# Antibody Recognition of a Lactococcin 972 Family Bacteriocin

The target is a lactococcin 972 family bacteriocin from Latilactobacillus; the sequence shown may be one domain of it.

Target sequence: MASAQAASADIPIASGQMELTQGQTPIMSCISKGGGTWYSGFSGTKVYSQYYHGSKKHSATAKNGWGAGVRNTQKAGIWAYSSVNSTLTGNKTYWAVY

Starting antibody Fv, heavy chain (HC) and light chain (LC), each numbered sequentially along its own chain: VH: EVQLVESGGGLVKPGGSLKLSCAASGFTFSSYVMSWVRQTPEKRLEWVAMIATERSFKYYPDSVKGRFTISRDNAKNTLYLQMSSLRSEDTAMYYCARGKKDRPFDYWGQGTLVTVSA VL: DIQMTQSPASQSASLGESVTITCLASQTVFAELAWYQQKPGKSPQLLIYAADKLADGVPSRFSGSGSGTKFSFKISSLQAEDFVSYYCQQYLELPYTFGGGTKLEIK

Predicted starting complex, target first:
């Protein structure tokens, strides 16, 4: 479906996200429909997204309630990890497969 | 009801300094993330500073980092932008804008003009 | 940094027609995209957030769609007051960046 330019690594073929509030039970682990493994939660003062895909380029993104977001993109077989300072509410985490 | 009123703009020579103010009313100022956004004479919009509800958390793009300082006084409902080492490319209309986690700029002031020329 | 490429830079249309404006992001911004309207001599006003959600008080003739890297903004049944400028903006990651704008002109 994508043209050669649209098939660049920046166009996801699958993705997911969640919103996180401090003091709620963090999401442990899940198998996304994108074929990878995604962890998302709080660690210390940070909110994090960690995603692994064995065969495709992929990324993990974390964004806090102030609007500060960080993305980490990795090639197949390497964990992608991102984190930012957490806020009480409005934290978001994302994964994407390319 | 919501008001954001910028002031402090003017004509300044390159290398000079200005401090902009934005007086806020009609909402709980301390609960909003505040930003400065400028519009160049070519009508391009550029975000130039953000300060979170925790006033120690601030962010700047590389084009102004080290030259501009954003600050807020929540007791006075006032946002500030200290500009130094001004250049001709800093000439713009400067807006203050408020935002939330899912709406970055839901209200904008009317702007204050900064002109940097010899 | 994420570049936002907005097209067209200008567009002519008649009252009652529909127009579509496009923004392309250099990297996925998921759904973290906003659209603003700016009337001459005024500051921008938020129309659309989260790619497709209308801000409070915005008429339903305005709509947004898209996710990832390609976003569209549509005005149906153009009114006289709609012939002004429009900007997209990503807010996934800092620095926040804007499209170059689209000026809508009456034929």
């Amino acid at each position: 479906m994508a043209s050669a330019q649209a098939a660049s690594a920046d166009i996801p073929i699958a993705s997911g996200q969640m919103e996180l509030t401090q003091g709620q039970t963090p999401i442990m682990s899940c198998i996304s429909k994108g074929g990878g493994t995604w962890y998302s939660g709080f660690s210390g003062t940070k909110v994090y997204s960690q995603y692994y895909h064995g065969s495709k380029k992929h990324s993990a993104t974390a964004k806090n309630g102030w609007g500060a977001g960080v993305r980490n993109t990795q090639k197949a077989g390497i964990w992608a990890y991102s984190s930012v300072n957490s806020t009480l509410t409005g934290n978001k985490t994302y994964w994407a497969v390319y | 009801e919501v008001q954001l009123v910028e002031s402090g703009g003017g004509l300044v020579k390159p290398g000079g300094s200005l401090k902009l103010s934005c007086a806020a009313s009609g909402f709980t100022f301390s609960s909003y993330v505040m930003s400065w956004v400028r519009q160049t004479p070519e009508k391009r919009l550029e975000w130039v500073a953000m300060i979170a509800t925790e006033r120690s958390f601030k962010y700047y793009p590389d084009s102004v980092k080290g030259r501009f300082t954003i600050s807020r006084d929540n007791a006075k409902n006032t946002l500030y932008l200290q500009m130094s080492s001004l250049r001709s490319e800093d000439t713009a209309m400067y807006y203050c804008a408020r935002g939330k986690k899912d709406r970055p700029f839901d209200y904008w002031g009317q702007g204050t003009l900064v002109t940097v020329s010899a | 940094d994420i570049q936002m490429t907005q097209s067209p830079a200008s567009q002519s249309a008649s009252l009652g027609e529909s127009v579509t404006i496009t923004c392309l992001a250099s990297q996925t911004v998921f759904a973290e995209l906003a659209w603003y309207q700016q009337k001459p001599g005024k500051s921008p006003q938020l129309l659309i957030y989260a790619a497709d959600k209308l801000a409070d008080g915005v008429p339903s003739r305005f709509s947004g769609s898209g996710s990832g890297t390609k976003f569209s903004f549509k005005i149906s049944s153009l009114q006289a007051e709609d012939f002004v400028s429009y900007y997209c903006q990503q807010y996934l990651e800092l620095p926040y960046t804007f499209g170059g704008g689209t000026k809508l002109e009456i034929k």

None of the antibodies described here has been made or tested; the structures and the effects on binding are all computed predictions.

## CDR-H2 at target Trp66 and CDR-L3 at target Tyr94

Step 1 combines two CDR-H2 mutations, HC alanine 52 to tryptophan and HC phenylalanine 57 to isoleucine. The model suggests that the pair leaves affinity for the target lower than before. In the template, HC Ala52 and HC Phe57 both lie against target Trp66. HC Trp52 keeps that contact and reaches target Asn64 and Asn85, but HC Ile57 has only a slight contact with Asn85, and HC Thr53 loses its hydrogen bond to Trp66. The large new side chain may disturb its neighbors, though the pair cannot show which mutation matters. The template is unchanged.

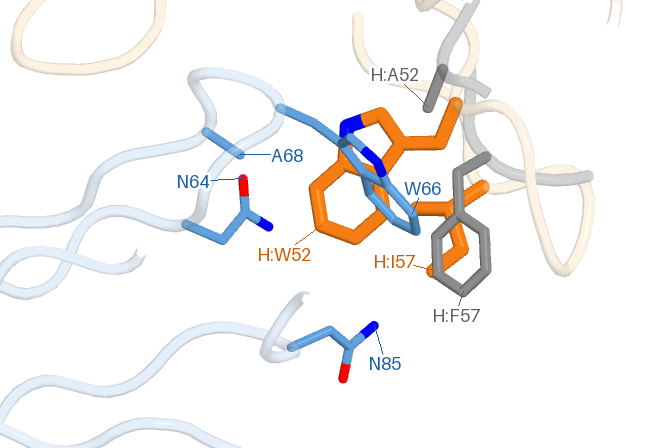
Close-up of HC alanine 52 to tryptophan and HC phenylalanine 57 to isoleucine, with old side chains in gray, new ones in orange, and target Asn64, Trp66, Ala68 and Asn85 in blue. The close-ups each come from a single predicted structure, whose polar contacts are dashed; only those that persist from model to model count as bonds in the text.

Step 2 moves to CDR-L3 with LC leucine 92 to proline. The predicted effect of this mutation on binding, judged against the template, is a large reduction. LC Leu92 sits against target Tyr94, a nonpolar side chain against an aromatic ring. The model cannot place the proline variant reliably, so its contacts are unknown. Proline restricts the backbone, which may not suit this loop. Leucine stays.

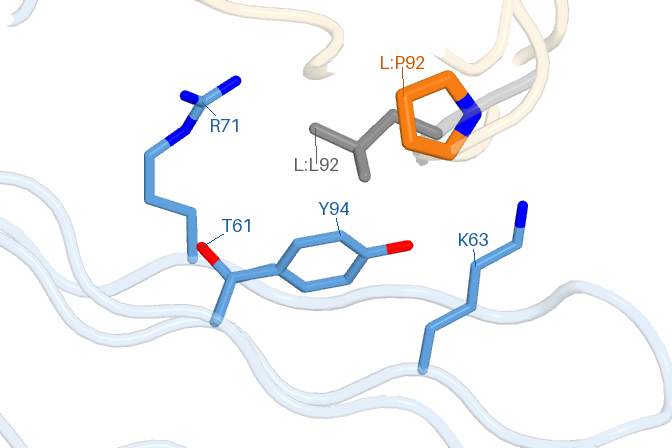
Close-up of LC leucine 92 to proline, laid onto the earlier design's pose, with target Thr61, Lys63, Arg71 and Tyr94.

Step 3 returns to CDR-H2 with HC alanine 52 to proline. When this mutation is introduced, the complex with the target is predicted to be far tighter. HC Pro52 still lies against target Trp66, as alanine did, and HC Met50 gains a contact with target Ala68. Proline's rigidity may help hold the loop in place, an inference that goes beyond the contacts themselves. HC Pro52 joins the template.

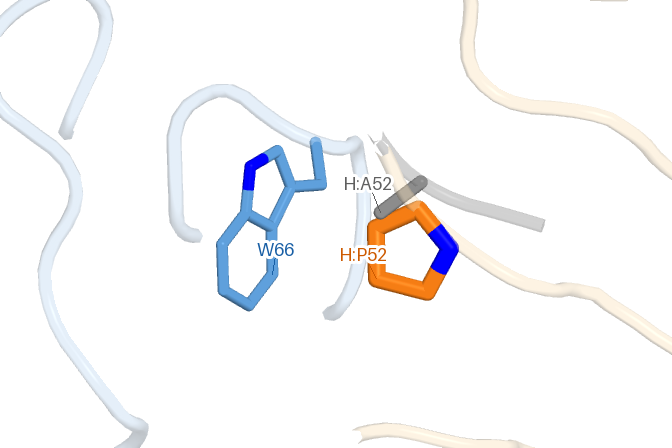
Close-up of HC alanine 52 to proline beside target Trp66.

Step 4 tests HC phenylalanine 57 to leucine, also in CDR-H2. Placed in the template, the mutation is expected to leave binding to the target about where it was. Both side chains touch target Trp66 and Asn85. Nonpolar character may therefore matter more here than an aromatic ring. Phenylalanine is retained.

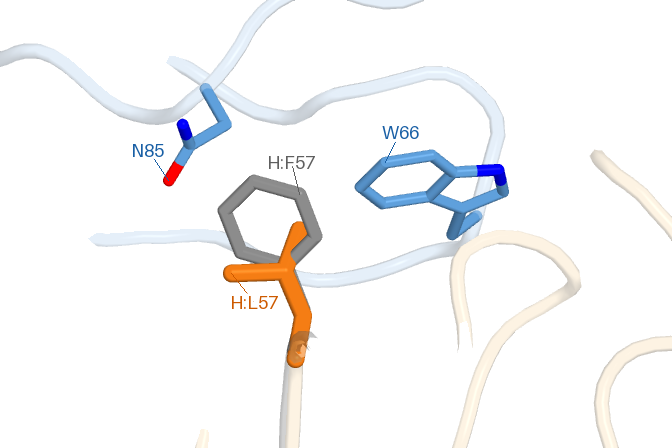
Close-up of HC phenylalanine 57 to leucine, with target Trp66 and Asn85.

## CDR-H3 and the light-chain loops near target Arg71

Step 5 joins HC lysine 101 to valine in CDR-H3 with LC glutamate 93 to valine in CDR-L3. The model suggests that the pair leaves affinity for the target higher than before. HC Lys101 gives up a hydrogen bond to target Thr89, and HC Val101 lies against target Gly65 instead. LC Glu93 gives up a salt bridge with target Arg71, while LC Val93 keeps the contact with target Gly69 and adds Val70. Nonpolar contact may repay the lost polar ones, but the two mutations are not separated. Both enter the template.

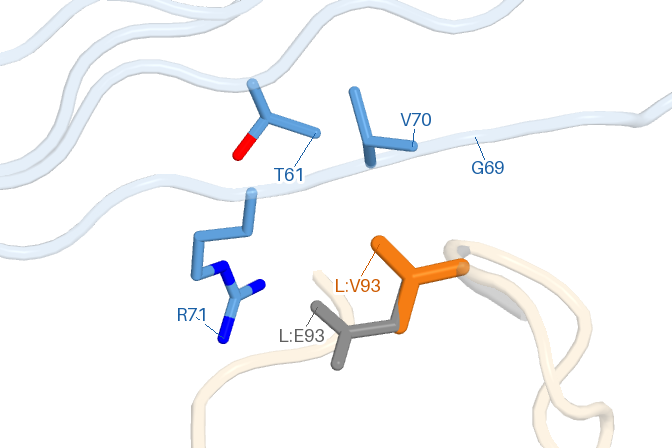
Close-up of LC glutamate 93 to valine, with target Thr61, Gly69, Val70 and Arg71.

Step 6 pairs HC proline 52 to phenylalanine in CDR-H2 with LC leucine 92 to tyrosine in CDR-L3. The predicted effect of the two mutations on binding, judged against the template, is a large reduction. HC Pro52 had been in contact with target Trp66, and LC Leu92 with target Thr61 and Tyr94. Neither replacement is placed with confidence, so no new contacts can be read. Both bring larger rings to sites that held compact side chains, a possible but unseparated cause. Neither is kept.

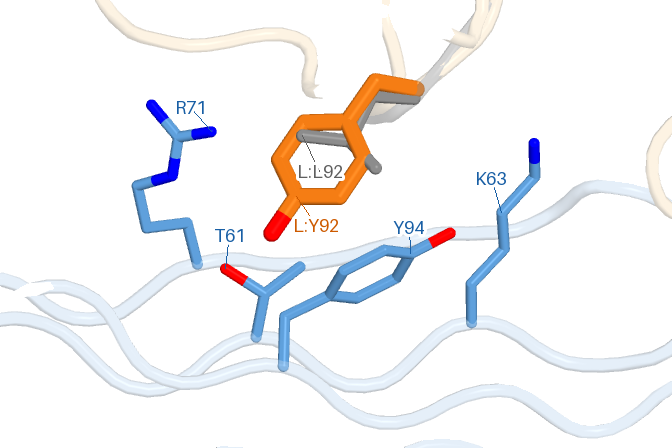
Close-up of LC leucine 92 to tyrosine, laid onto the earlier design's pose, with target Thr61, Lys63, Arg71 and Tyr94.

Step 7 couples HC phenylalanine 57 to isoleucine in CDR-H2 with LC glutamine 27 to methionine in CDR-L1. When they are introduced, the complex with the target is predicted to be no different in strength. HC Ile57 keeps target Trp66 but loses Asn85. LC Gln27 had a hydrogen bond to target Arg71; LC Met27 instead lies against Arg71, Thr73 and Tyr98. Broader nonpolar contact may offset the lost hydrogen bond. The template stands.

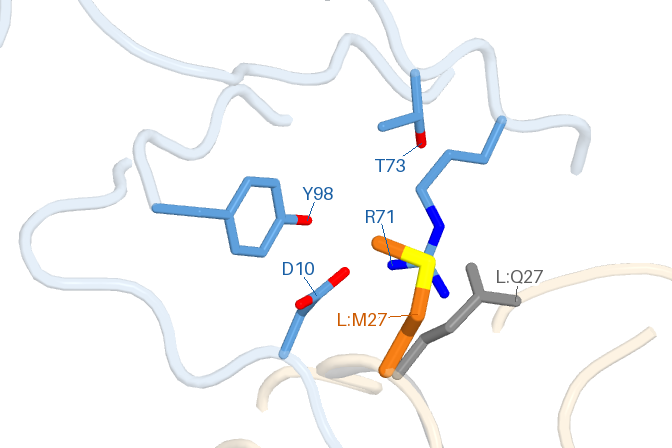
Close-up of LC glutamine 27 to methionine, with target Asp10, Arg71, Thr73 and Tyr98.

Step 8 makes two CDR-L3 mutations, LC leucine 92 to phenylalanine and LC tyrosine 96 to phenylalanine. Placed in the template, the pair is predicted to shift binding to the target unfavorably. LC Phe92 keeps target Thr61 and Tyr94, adds Arg71, and gains a backbone hydrogen bond to Lys63. LC Phe96 loses tyrosine's side-chain hydrogen bond to the backbone of target Gly67 and retains only a faint contact there. The contacts do not settle which change is responsible; the bulkier ring at LC 92 may simply fit less well. Both original residues remain.

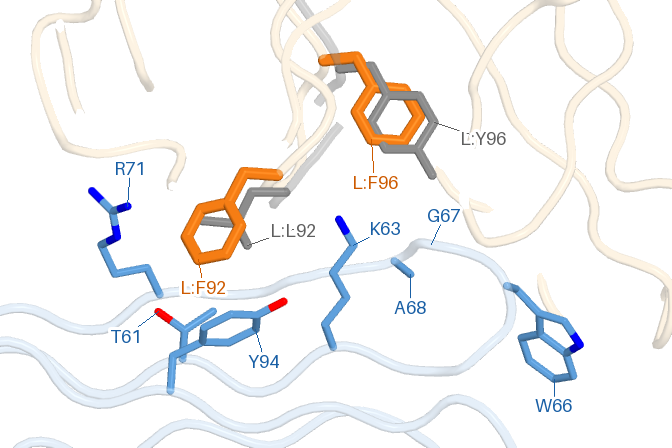
Close-up of LC leucine 92 to phenylalanine and LC tyrosine 96 to phenylalanine, with target Thr61, Lys63, Trp66, Gly67, Ala68, Arg71 and Tyr94.

Step 9 tries HC glycine 99 to leucine in CDR-H3. The model suggests that this mutation leaves affinity for the target about where it was. Neither residue makes a lasting contact with the target, so the added nonpolar side chain probably has little to act on. Glycine stays.

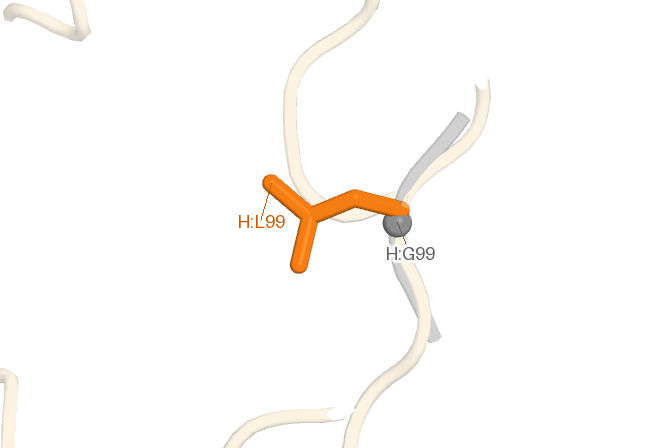
Close-up of HC glycine 99 to leucine, where no target residue is close enough to be drawn.

## Nonpolar contacts from CDR-L1 and CDR-L3

Step 10 brings together LC phenylalanine 30 to glutamate in CDR-L1 and LC leucine 94 to tyrosine in CDR-L3. The predicted effect of the two on binding, judged against the template, is a large reduction. LC Phe30 touches target Ser15, Tyr94 and Ala96; LC Glu30 keeps only target Tyr94. LC Tyr94 retains leucine's contact with target Ala68 and its backbone-to-backbone hydrogen bond with Gly69. Elsewhere, HC Met50 loses target Ala68 and LC Leu92 loses Thr61. Putting a charge where an aromatic ring sat is a plausible cause, but the pair does not prove it. Neither mutation is carried on.

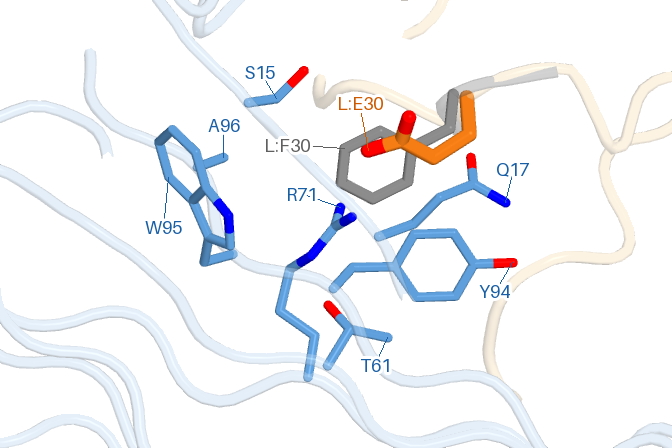
Close-up of LC phenylalanine 30 to glutamate, with target Ser15, Gln17, Thr61, Arg71, Tyr94, Trp95 and Ala96.

Step 11 changes the same CDR-L3 position alone, LC leucine 94 to glutamate. When this mutation is introduced, the complex with the target is predicted to be weaker. LC Glu94 still touches target Ala68, but a side-chain hydrogen bond to the backbone of Gly69 replaces the backbone-to-backbone one. A charged group is probably a poor partner for nonpolar alanine. Leucine is kept.

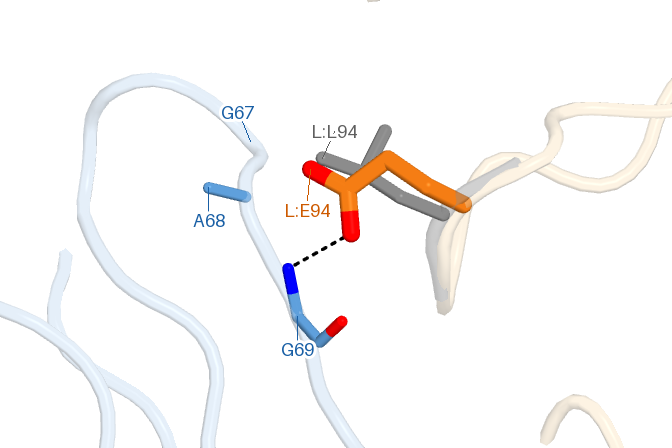
Close-up of LC leucine 94 to glutamate, with target Gly67, Ala68 and Gly69.

Step 12 sets HC phenylalanine 57 to isoleucine in CDR-H2 beside LC valine 93 to leucine in CDR-L3. Placed in the template, the pair is expected to leave binding to the target about where it was. HC Ile57 keeps target Trp66 and loses Asn85. LC Leu93 keeps Gly69 and Val70 and extends to Arg71, while LC Tyr96 gains a contact with Gly67. Both replacements preserve nonpolar character, which may explain the small effect. The template does not change.

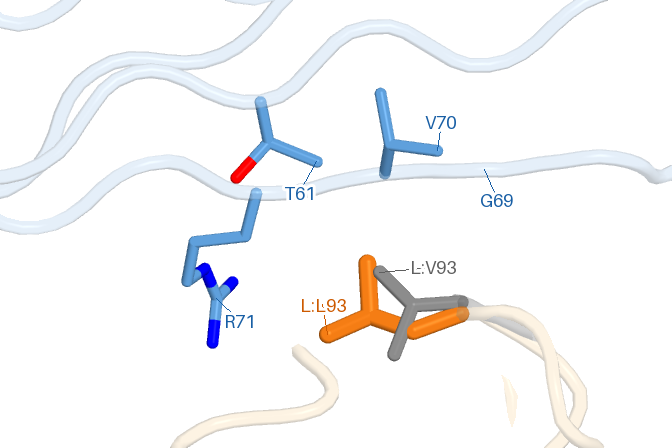
Close-up of LC valine 93 to leucine, with target Thr61, Gly69, Val70 and Arg71.

## CDR-H2 again, with the polar edge at target Lys63

Step 13 combines HC proline 52 to arginine and HC phenylalanine 57 to leucine, both in CDR-H2. The model suggests that the pair leaves affinity for the target far lower than before. The lost residues met target Trp66, and HC Phe57 also met Asn85; the replacements have no dependable placement. Since HC Leu57 alone had little predicted effect in an earlier template, suspicion falls on the long, charged arginine. HC Pro52 and HC Phe57 stay.

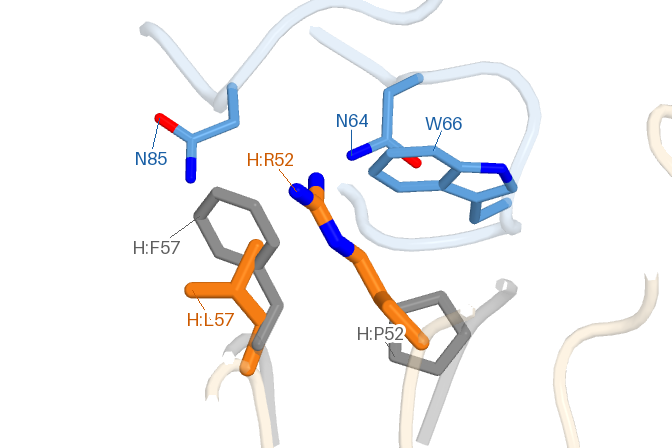
Close-up of HC proline 52 to arginine and HC phenylalanine 57 to leucine, with target Asn64, Trp66 and Asn85.

Step 14 joins HC proline 52 to leucine in CDR-H2 with LC tyrosine 96 to phenylalanine in CDR-L3. The predicted effect of the pair on binding, judged against the template, is a large reduction. Before the change, HC Pro52 lies against target Trp66 and LC Tyr96 has a side-chain hydrogen bond to the backbone of Gly67. Afterward, neither site is modeled with confidence. Leucine is nonpolar but lacks proline's rigidity, a possible reason, though the mutations are not isolated. Neither is adopted.

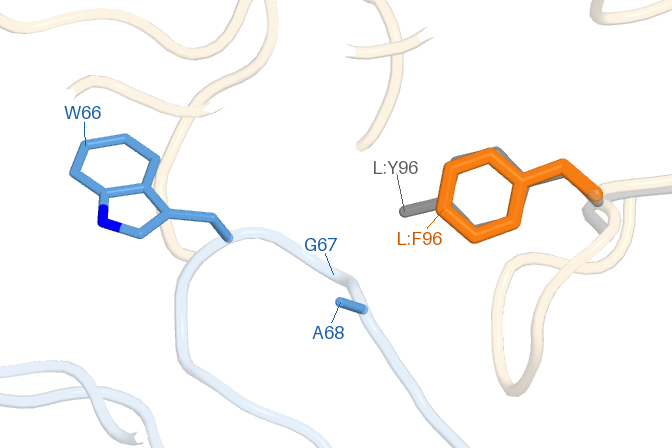
Close-up of LC tyrosine 96 to phenylalanine, with target Trp66, Gly67 and Ala68.

Step 15 pairs HC valine 101 to threonine in CDR-H3 with LC tyrosine 91 to aspartate in CDR-L3. When they are introduced, the complex with the target is predicted to be tighter. HC Thr101 exchanges valine's nonpolar contact with target Gly65 for a side-chain hydrogen bond to that residue's backbone. LC Asp91 preserves the backbone hydrogen bond to target Lys63 and adds a salt bridge with it; LC Glu32 also gains contact with target Tyr94. Opposite charges at Lys63 may help, but credit cannot be divided. Both mutations enter the template.

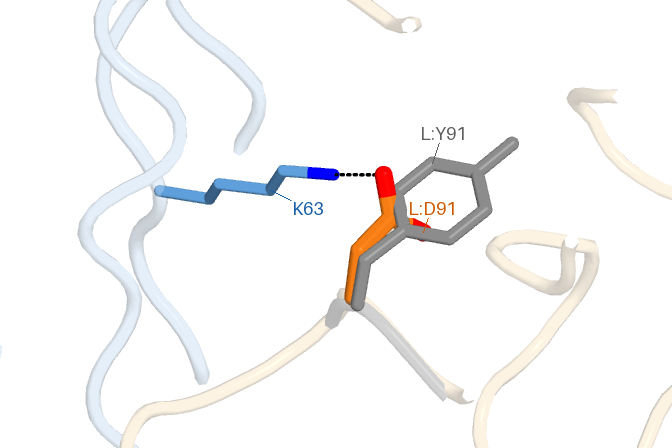
Close-up of LC tyrosine 91 to aspartate beside target Lys63.

Step 16 tests HC phenylalanine 57 to tyrosine in CDR-H2. Placed in the template, the mutation is expected to leave binding to the target about where it was. Both rings touch target Trp66 and Asn85, so the added hydroxyl seems to bring little. Phenylalanine remains.

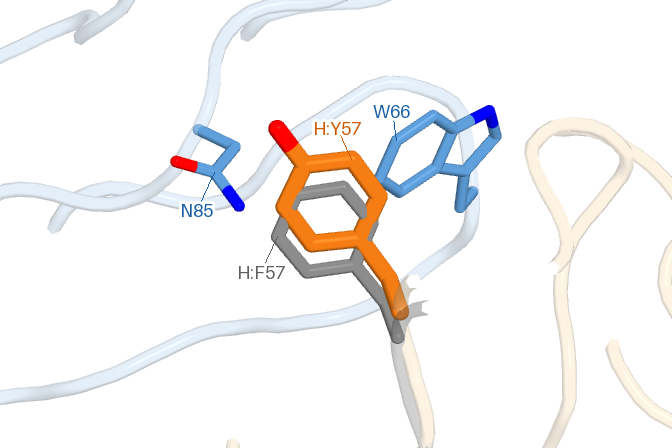
Close-up of HC phenylalanine 57 to tyrosine, with target Trp66 and Asn85.

Step 17 combines LC threonine 28 to serine in CDR-L1 with LC leucine 92 to glutamine in CDR-L3. The model suggests that the pair leaves affinity for the target lower than before. LC Ser28 preserves threonine's contact with target Pro12 and its backbone hydrogen bond to Arg71. LC Gln92 gains a hydrogen bond to Arg71 and keeps target Tyr94, but loses Thr61. Contacts from LC Gln27 to Arg71, LC Phe30 to Ala96 and LC Glu32 to target Tyr94 also disappear. Polar glutamine may suit this nonpolar site poorly, though the serine is not ruled out. The template holds.

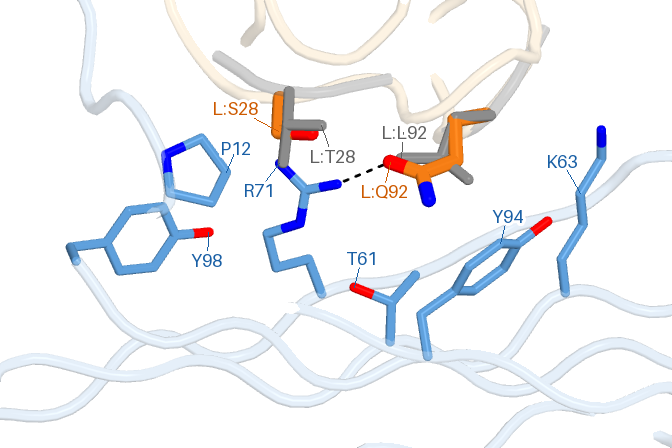
Close-up of LC threonine 28 to serine and LC leucine 92 to glutamine, with target Pro12, Thr61, Lys63, Arg71, Tyr94 and Tyr98.

Step 18 isolates LC tyrosine 96 to phenylalanine in CDR-L3. The predicted effect of this mutation on binding, judged against the template, is neutral. LC Phe96 loses the hydrogen bond to the backbone of target Gly67 and touches that residue only lightly, and LC Asp91 loses its salt bridge with Lys63. These losses do not explain an unchanged result. Tyrosine is retained.

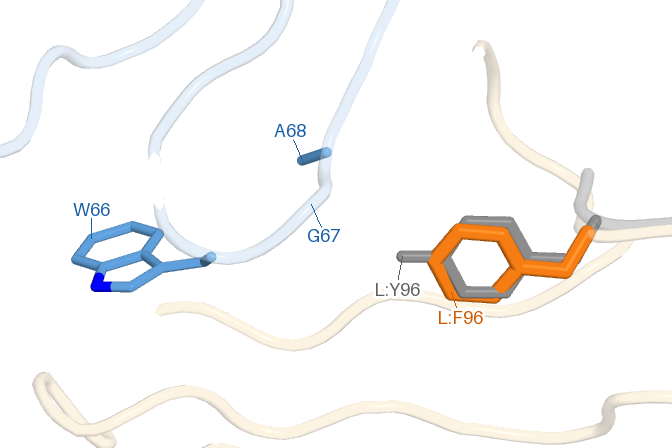
Close-up of LC tyrosine 96 to phenylalanine, with target Trp66, Gly67 and Ala68.

The best design is therefore the template from step 15, carrying HC Pro52, HC Thr101, LC Asp91 and LC Val93. Its binding is predicted to be far stronger than the starting antibody's.

Final antibody Fv, HC and LC: VH: EVQLVESGGGLVKPGGSLKLSCAASGFTFSSYVMSWVRQTPEKRLEWVAMIPTERSFKYYPDSVKGRFTISRDNAKNTLYLQMSSLRSEDTAMYYCARGKTDRPFDYWGQGTLVTVSA VL: DIQMTQSPASQSASLGESVTITCLASQTVFAELAWYQQKPGKSPQLLIYAADKLADGVPSRFSGSGSGTKFSFKISSLQAEDFVSYYCQQDLVLPYTFGGGTKLEIK

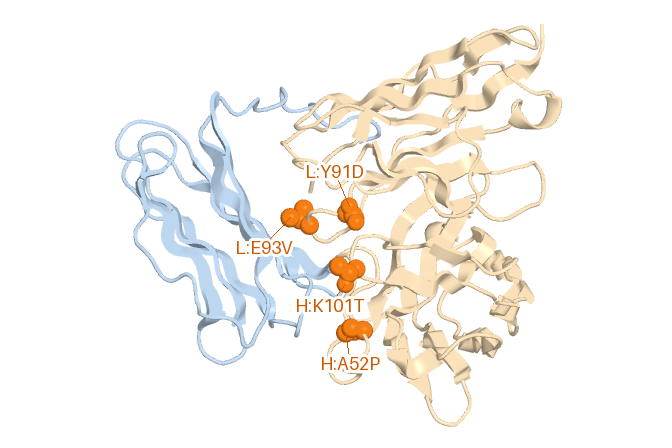
The whole final complex, with the target in pale blue, the binder in pale orange, and side chains that differ from the start as orange spheres.

## What this target wants from a binder

The predictions favor a compact, nonpolar CDR-H2 surface against target Trp66. Proline at HC 52 is the clearest preference: it is predicted to be far better than alanine, and every step replacing it fares far worse, although each includes a second mutation. HC 57 is more forgiving, accepting phenylalanine, leucine or tyrosine, and apparently isoleucine.

On the light chain, leucine at LC 92 is favored beside target Thr61 and Tyr94. Proline is predicted to do badly there, and the larger aromatic or polar replacements also appear in weaker combinations. Leucine at LC 94 suits target Ala68 better than glutamate. An aromatic residue at LC 30 looks valuable, but its replacement was never tested alone. Valine or leucine seems suitable at LC 93, whereas LC 96 tolerates phenylalanine in the final template.

Charge appears most useful near the target's lysines: LC Glu32 pairs with Lys63 and Lys92, LC Asp91 with Lys63, and HC Asp102 with Lys92. Of these, only LC Asp91 was introduced by mutation, together with HC Thr101, so their separate contributions remain open. The predictions advise against bulky or charged side chains at HC 52, and against charge on the nonpolar surface facing target Ala68.